# Reading an antibody Fv interface on a PqqD family chaperone, one design at a time

The target is a lasso peptide biosynthesis PqqD family chaperone from Paenibacillus.

Target sequence, numbered from its first residue: MAANTAITSTDKIIQAQGGLVTDMDGEKVMMSITNGKYYSLGEVGSRIWELAASPVSMEDIVSALLQEYEVDPAACRTEVAMFLEQLRREGLIHVAPAERL

Starting design, VH and VL, each chain numbered from its own first residue: VH: QVQLVQSGAEVKKTGSSVKVSCKASGYTLIYFNVHWVRQAPGQALEWMGHFRSYSSEAKYNDKFKGRVTLTVDRSMSTAYMELSSLRSEDTAMYYCKTEELTTDYWGQGTMVTVSS VL: DIVMTQSPDSLAVSLGERATINCKSSQSLFSSKNNINGLTWYQQKPGQPPKLLIYWGSNRASGVPDRFSGSGSGTDFTLTISSLQAEDVAVYYCQNLYSSPRTFGQGTKVEIK

Co-folded model of the target and the binder:
């Protein structure tokens, strides 16, 4: 039985392929040439995407957001995890255990 | 799946204020903008403004000339739209909405009726 | 403010036939910087909130049937329903996402002939 494991705080995340992020009247939008789709990221989503340009842990993404923005830490961890899982489902990021790096 | 549940219908007098709530479930409002759109009976949709949850900044349609205040309570996962100095032409269905990657989510609407 | 003008205001189409709705903006919605059109299409049925159909000019939203397509650029945009179904009876709106205020068109009512 293959388990679909949740992303852990120490897993390493990286952009799977380059996406073009743009700002249209304050709306952050990413175009994925590979998927042939546009994605609404928002400002936080865009920031998470930027952080994943190099290998980064979910823990470090959360830490960066908490330093940059006034948000509840528990909510931030939950929302980052949910957003990263959505990106993984779309094939926009790779997730690997820290040990494999 | 995101659900947006709005507060119930309101009947208000001209000159008063109304505050409509929009509670998110299954997802918080931290990472996406919350938009407010209204629709007078039998008329087109009208964009009122949005609140950028991340920066905690609002942008408004100047048509409302500072009568609209948009806020978010992150601990309650709830967005609010307050419209002051109500006029009869403010009678409308008020919607909150947000988006996620390839779709958007709308609240069920809150009817606000303004009478003298 | 960018004025969004839809045509026709209403149309009646036989089941299985093509419905075409036009949207014209008073200013270009094309961003050459971003290579994208700031235009969205919505469907609204009576008593319901709007439903996203097409975003950024031509991208079909998740769960939207293939019979819906968006085309056009700049100031002239088209929503096409290639084979009208009974459940497609609704009012359709275009919306400017290029700049604030994010104005909507006046709507186009689609009915079964």

All structures and outcomes here are computed, not measured: the effect of each mutation was inferred from how a structure prediction model scored the interface.

## CDR-H2 and CDR-H1, above the Gly26 loop and the Glu43 helix

The first design carried one VH mutation, Arg52Asn in CDR-H2. It was inferior to the start by the score, so the start remained the working design. VH Arg52 had packed against the target's Gly26, in a loop between two strands. Asn52 had no reliably placed contact. The likely reason is size: asparagine is shorter and offers less side chain to lay against the loop.

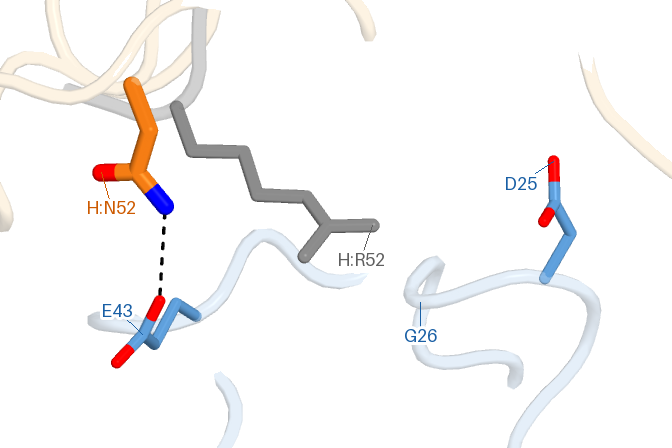
Close-up of VH Arg52Asn, with the old side chain in gray, the new one in orange and target residues Asp25, Gly26 and Glu43 in blue. Dashes in these pictures mark polar contacts in a single prediction; the text goes by what most predictions agree on, which may be fewer bonds.

The next design combined two VH mutations, Tyr31Trp in CDR-H1 and Tyr54Arg in CDR-H2. By the score it was superior to the start, and both mutations were carried forward. Trp31 kept Tyr31's packing on the target's Val44 and Glu79 and added a hydrogen bond to Glu79. Arg54 still packed on Glu43 and Tyr69, now with a hydrogen bond to Tyr69. Both new side chains could plausibly have helped, since each kept its old contacts and gained a polar one, but the pair was never separated.

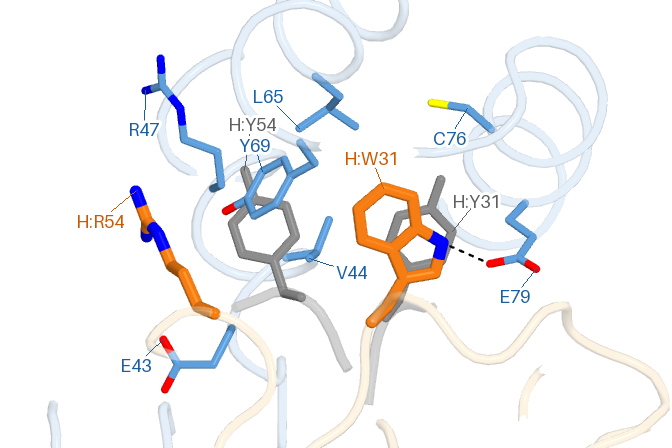
Close-up of VH Tyr31Trp and Tyr54Arg, with target residues including Glu43, Val44, Tyr69 and Glu79.

## The tip of CDR-H3, facing Leu41 and Phe83

VH Glu100Leu was the only mutation in the following design. It proved far superior to the working design by the score and was kept. Glu100 had been packing on the target's Phe83, a helix residue. Leu100 packed on both Phe83 and Leu41. A charged side chain gains little from such greasy neighbors, whereas leucine suits them, which probably accounts for much of the gain. Nearby, VH Tyr27 also picked up a hydrogen bond to the backbone of Phe83, and VH Trp31 now packed on Gly45.

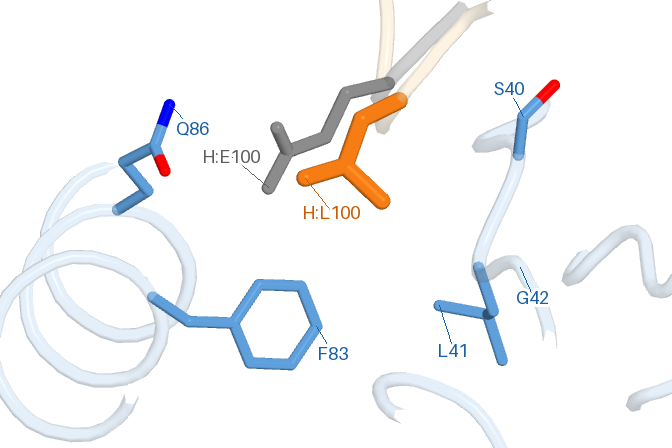
Close-up of VH Glu100Leu, with target residues Ser40, Leu41, Gly42, Phe83 and Gln86.

## CDR-H2 again, near Glu43 and Arg47

Two CDR-H2 mutations came together next, VH Arg54Ala and Glu57Lys. The result was superior by the score, and both joined the working design. In that setting Arg54 had packed on the target's Glu43 and Arg47, with its positive charge close to that of Arg47. Ala54 packed on Glu43 and Tyr69 instead, and neighboring VH Ser55 gained hydrogen bonds to Glu43 from both its backbone and its side chain. Relief from the like charges is a reasonable inference. Residue 57 had no steady target contact before or after, so the contacts don't show what Lys57 contributed, if anything.

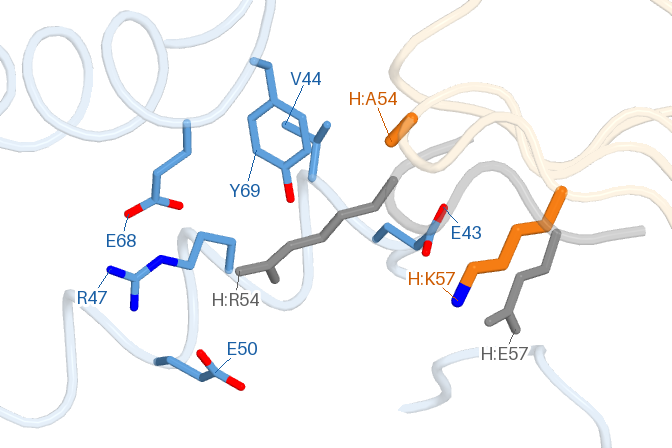
Close-up of VH Arg54Ala and Glu57Lys, with target residues including Glu43, Arg47 and Tyr69.

## CDR-H1 on the Glu79 helix, and CDR-L2 on the strands

VH Trp31Arg was then tried alone, and by the score the design was far inferior. The working design kept Trp31. That tryptophan packed on the target's Val44, Ile48, Glu79, Val80 and Phe83 and hydrogen-bonded to Glu79. Arg31 retained only the packing on Phe83. Most of this pocket is nonpolar, so a charged side chain was probably a poor replacement for a large aromatic one, even with Glu79 nearby.

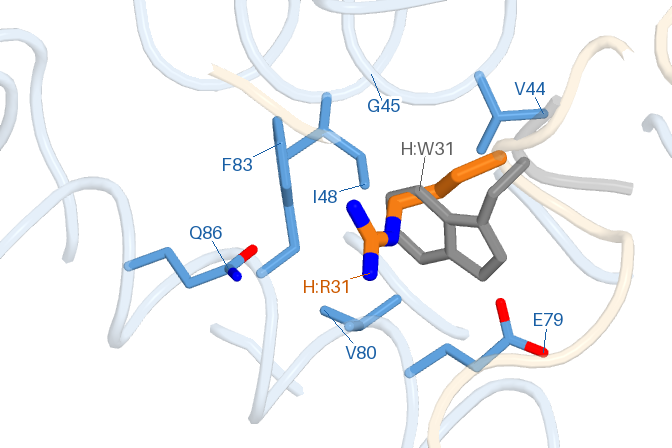
Close-up of VH Trp31Arg, with target residues including Val44, Ile48, Glu79, Val80 and Phe83.

A design pairing VH Thr28Tyr in CDR-H1 with VL Trp56Ile in CDR-L2 came out inferior by the score, and neither mutation was kept. Tyr28 packed on more of the target (Val71, Asp72, Ala75 and Glu79) than Thr28, which had packed on Glu79 alone. It kept the backbone hydrogen bond to Glu79 but lost the side-chain one. On the light chain, Trp56 had covered Met24, Val29 and Tyr38, while Ile56 reached only Tyr38. The smaller, non-aromatic side chain may have cost the design, though the two changes can't be told apart here.

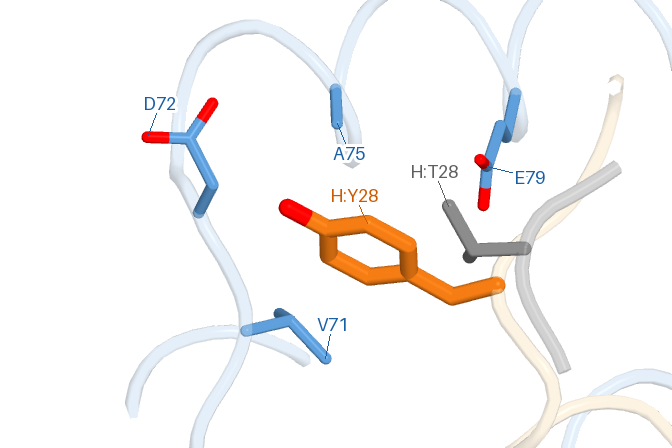
Close-up of VH Thr28Tyr, with target residues Val71, Asp72, Ala75 and Glu79.

## CDR-H3 between the Ser40 strand and the Phe83 helix

With VH Leu101Ala, the design was far inferior by the score, and Leu101 stayed. Leu101 packed on the target's Tyr39, Phe83 and Gln86, while its backbone paired with that of Ser40. Ala101 kept the backbone hydrogen bond but lost all the side-chain packing. VH Tyr27 also lost its hydrogen bonds to Gln86 and to the backbone of Phe83. The simplest reading is that alanine was too small to fill the space, and that the backbone bond couldn't make up for it.

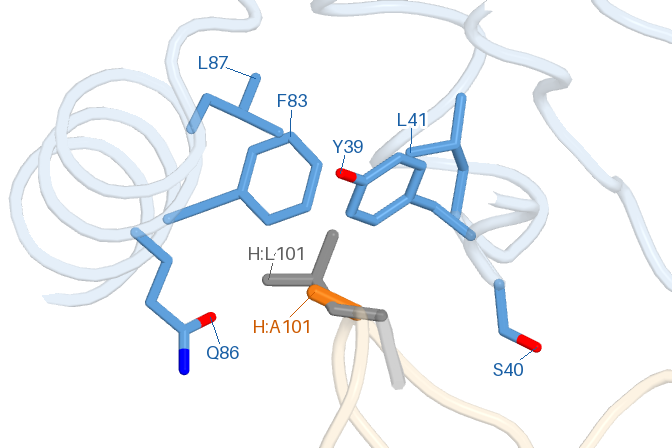
Close-up of VH Leu101Ala, with target residues including Tyr39, Ser40, Phe83 and Gln86.

VH Leu100Glu put the original residue back into the now-altered working design. By the score this was far inferior, so Leu100 was retained. Glu100 swapped the packing on the target's Leu41 and Phe83 for packing on Gln86 and a hydrogen bond to it. The polar contact evidently didn't compensate, in keeping with a site that favors a nonpolar side chain over a charged one.

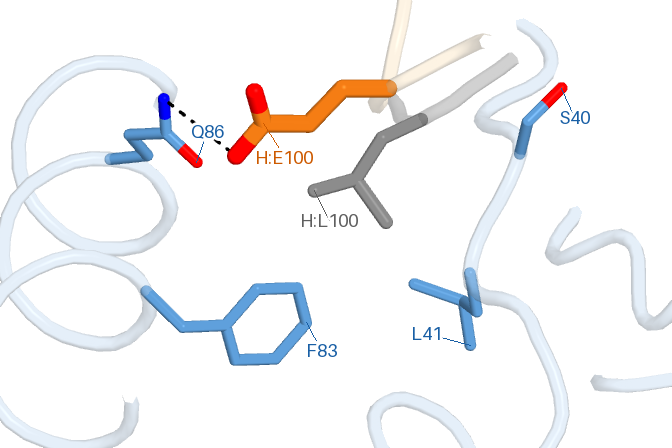
Close-up of VH Leu100Glu, with target residues Ser40, Leu41, Phe83 and Gln86.

Another design joined VH Leu100Asn to VL Leu97Val in CDR-L3. It too was inferior by the score, and the working design was unchanged. Asn100 formed a hydrogen bond to the target's Gln86 but gave up the packing on Leu41 and Phe83. VL residue 97 made only marginal contact with Met24 and Asp25, as either leucine or valine. Asparagine's polarity is therefore the likelier problem, though this design alone doesn't prove it.

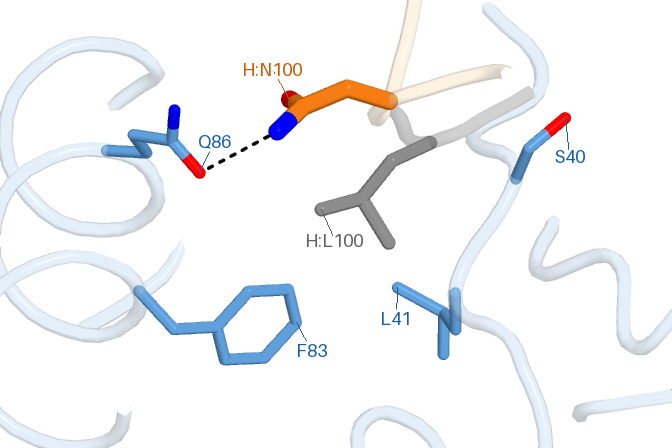
Close-up of VH Leu100Asn, with target residues Ser40, Leu41, Phe83 and Gln86.

## CDR-L3 beside Asp25, with both heavy-chain loops

VL Ser99Asn left the design level with the working one by the score, and it wasn't carried forward. Ser99 sat at the margin of the interface, near the target's Asp25, and Asn99 did the same. Trading one small, uncharged polar residue for another changed little there. VH Arg52 no longer packed on Gly26 in this model, yet the ranking didn't move.

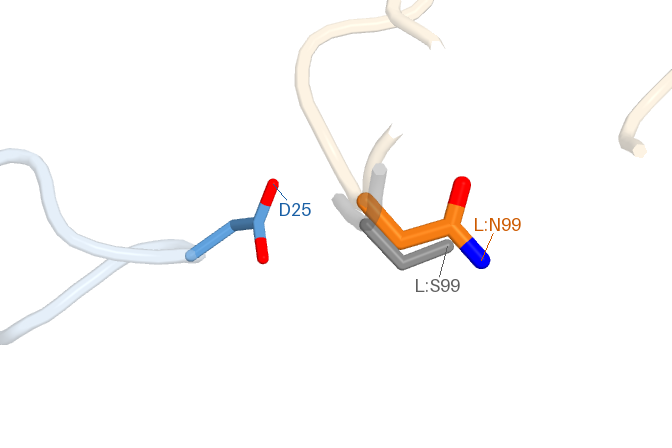
Close-up of VL Ser99Asn, with target residue Asp25.

VH Ile30Leu and VL Tyr98Gly were tested as a pair. The score separated this design from the working one by next to nothing, and Ile30 and Tyr98 stayed. Leu30 packed on the target's Val44, Tyr69 and Val71 just as Ile30 had, which fits two nonpolar side chains of equal size. VL Tyr98 had only a marginal contact with Met24 and Asp25, and glycine's was no greater, so there was little to lose.

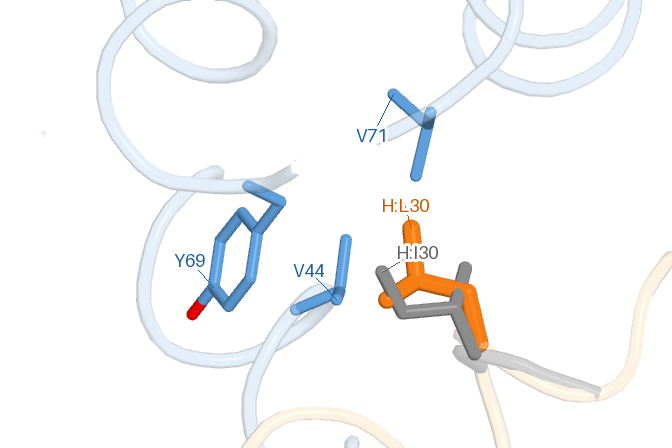
Close-up of VH Ile30Leu, with target residues Val44, Tyr69 and Val71.

The next pair was VH Leu101Asn with VL Arg102Asn. Far inferior by the score, it was dropped. Neither asparagine had a dependable contact in the model. Gone were Leu101's packing on the target's Tyr39, Phe83 and Gln86 and its backbone pairing with Ser40, as well as Arg102's salt bridge to Glu27. Losing a nonpolar anchor and a charge pair could each be harmful, and this design can't divide the blame.

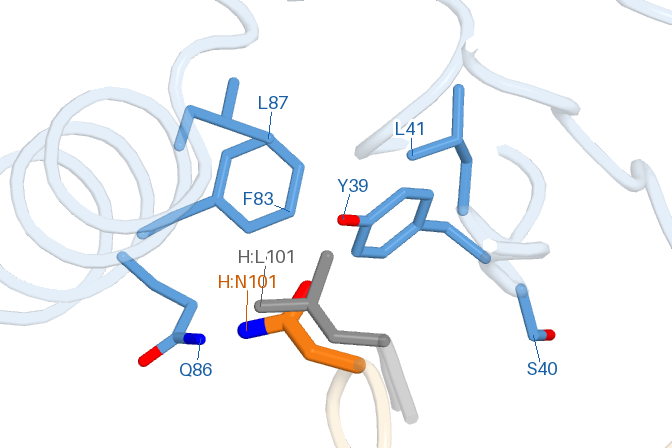
Close-up of VH Leu101Asn, with target residues including Tyr39, Ser40, Phe83 and Gln86.

## CDR-L1 and CDR-L3 around Met24

VL Ser31Glu, in CDR-L1, was neither superior nor inferior by the score, and Ser31 remained. Both side chains packed on the target's Met24. VL Asn34 lost its own packing on Met24, but that had no visible consequence. The added negative charge brought no new contact, favorable or otherwise, which may be why it passed almost unnoticed.

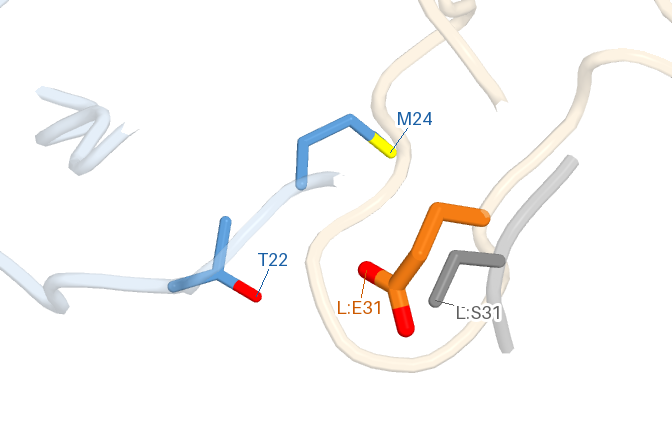
Close-up of VL Ser31Glu, with target residues Thr22 and Met24.

VL Leu97Ile came next, on its own. By the score the design matched the working one, which kept Leu97. The leucine had made slight contact with the target's Met24 and Asp25, and the isoleucine touched only Met24, just as lightly. Two nonpolar side chains of the same size at the edge of an interface would be expected to behave alike.

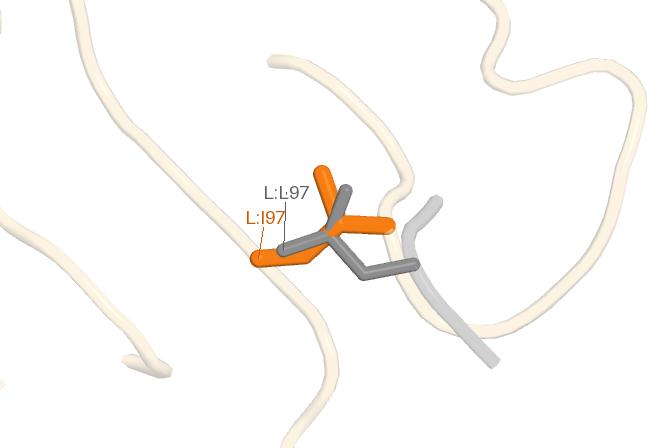
Close-up of VL Leu97Ile, where no target residue is close enough to be drawn.

## CDR-H1 Tyr27 and CDR-L2 Trp56

VH Tyr27Gln gave a design on a par with the working one by the score, and Tyr27 was left in place. This is surprising from the contacts. Tyr27 packed on the target's Glu79, Met82 and Phe83 and hydrogen-bonded to Gln86 and to the backbone of Phe83, while Gln27 kept only the packing on Glu79. The contacts don't explain why so much could be lost at so little cost.

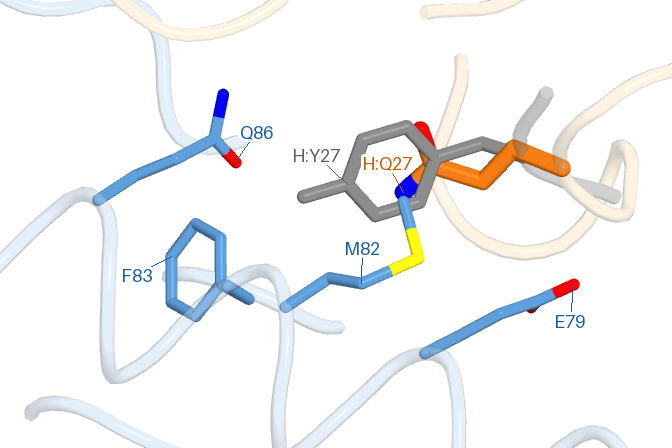
Close-up of VH Tyr27Gln, with target residues Glu79, Met82, Phe83 and Gln86.

VL Trp56Phe, a swap of one aromatic for another, was inferior by the score, so Trp56 stayed. Phe56 packed on the same target residues as Trp56: Met24, Val29 and Tyr38. Around it, VL Ser31 and Asn34 lost their packing on Met24, and VH Ser55 lost its side-chain hydrogen bond to Glu43. Phenylalanine's smaller ring may cover these residues less fully, but the contacts at position 56 itself don't settle it.

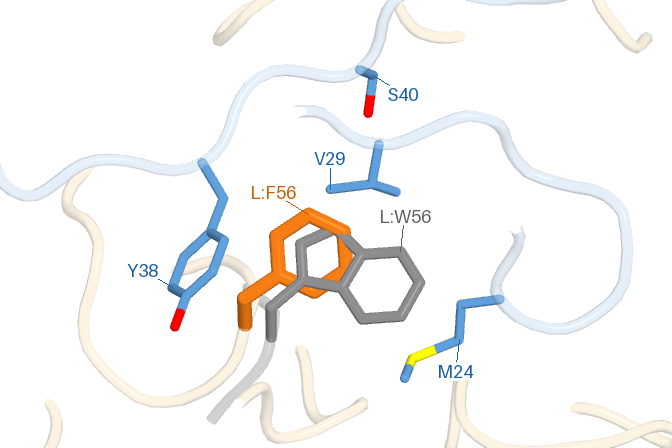
Close-up of VL Trp56Phe, with target residues Met24, Val29, Tyr38 and Ser40.

VH Tyr27Phe was also a tie by the score, and it was not adopted. Phe27 kept the packing on the target's Glu79, Met82 and Phe83 but lost both of Tyr27's hydrogen bonds. Together with the glutamine result, this suggests that those hydrogen bonds counted for little in the ranking.

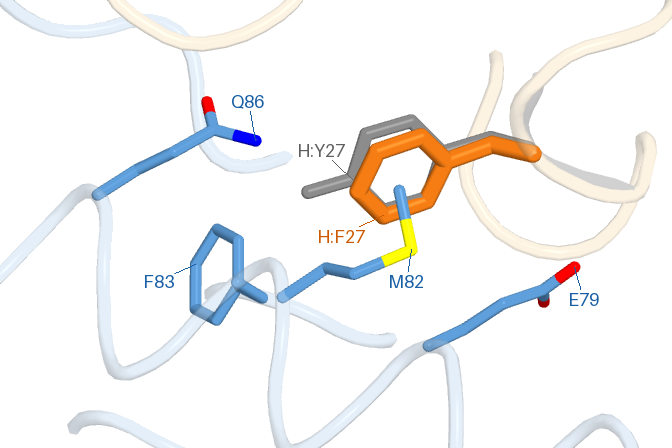
Close-up of VH Tyr27Phe, with target residues Glu79, Met82, Phe83 and Gln86.

## The best design

The best design overall was the working design that held through these last comparisons. It differs from the start by four VH mutations, Tyr31Trp, Tyr54Ala, Glu57Lys and Glu100Leu, and is far superior to it by the score.

Best design, VH and VL: VH: QVQLVQSGAEVKKTGSSVKVSCKASGYTLIWFNVHWVRQAPGQALEWMGHFRSASSKAKYNDKFKGRVTLTVDRSMSTAYMELSSLRSEDTAMYYCKTELLTTDYWGQGTMVTVSS VL: DIVMTQSPDSLAVSLGERATINCKSSQSLFSSKNNINGLTWYQQKPGQPPKLLIYWGSNRASGVPDRFSGSGSGTDFTLTISSLQAEDVAVYYCQNLYSSPRTFGQGTKVEIK

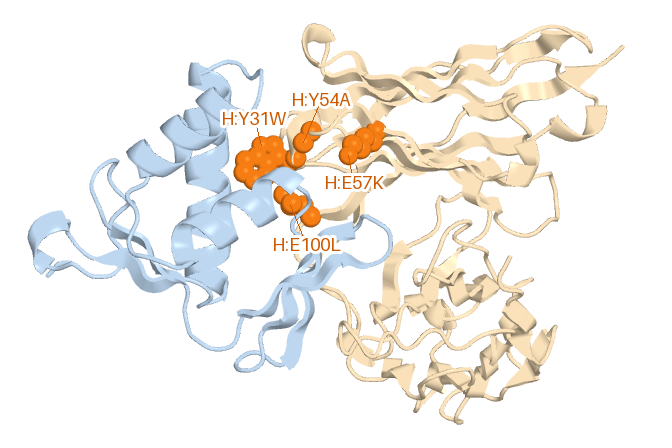
The whole final complex, with the target in pale blue, the binder in pale orange and the side chains that differ from the start as orange spheres.

## What this target wants from a binder

The predictions favor a nonpolar CDR-H3 tip. At VH 100, leucine against the target's Leu41 and Phe83 outranked glutamate in two settings, and the design with asparagine there also fell behind. VH 101 needs a side chain with bulk: alanine kept the backbone bond to Ser40 and still ranked far lower. Asparagine there looked equally poor, but it was tested only alongside the loss of VL Arg102.

At VH 31, the predictions favor a large aromatic over arginine, set among Val44, Ile48, Val80 and Phe83 with Glu79 in reach. Whether tryptophan beats tyrosine there was never isolated. VL 56 also favors tryptophan, over phenylalanine and probably over isoleucine, to cover Met24, Val29 and Tyr38.

CDR-H2 is less certain. VH Arg52 was preferred to asparagine, yet its packing on Gly26 vanished in two designs that ranked level. Alanine at VH 54 looks better than an arginine close to the target's Arg47, but it arrived together with Lys57.

Acidic target residues offer partners for positive charge, as in the modelled salt bridges from VH Lys59 to Asp25 and from VL Arg102 to Glu27. Neither was tested alone. VH 27 and VL 31, 97 and 99 tolerated the changes tried, as did VH 30 and VL 98 when changed together, so they look like freer positions.

Above all, the predictions advise against putting polar or charged side chains where the binder meets Leu41 and Phe83, and against trimming the large side chains that fill the center. A new hydrogen bond to Gln86 did not make up for lost nonpolar packing.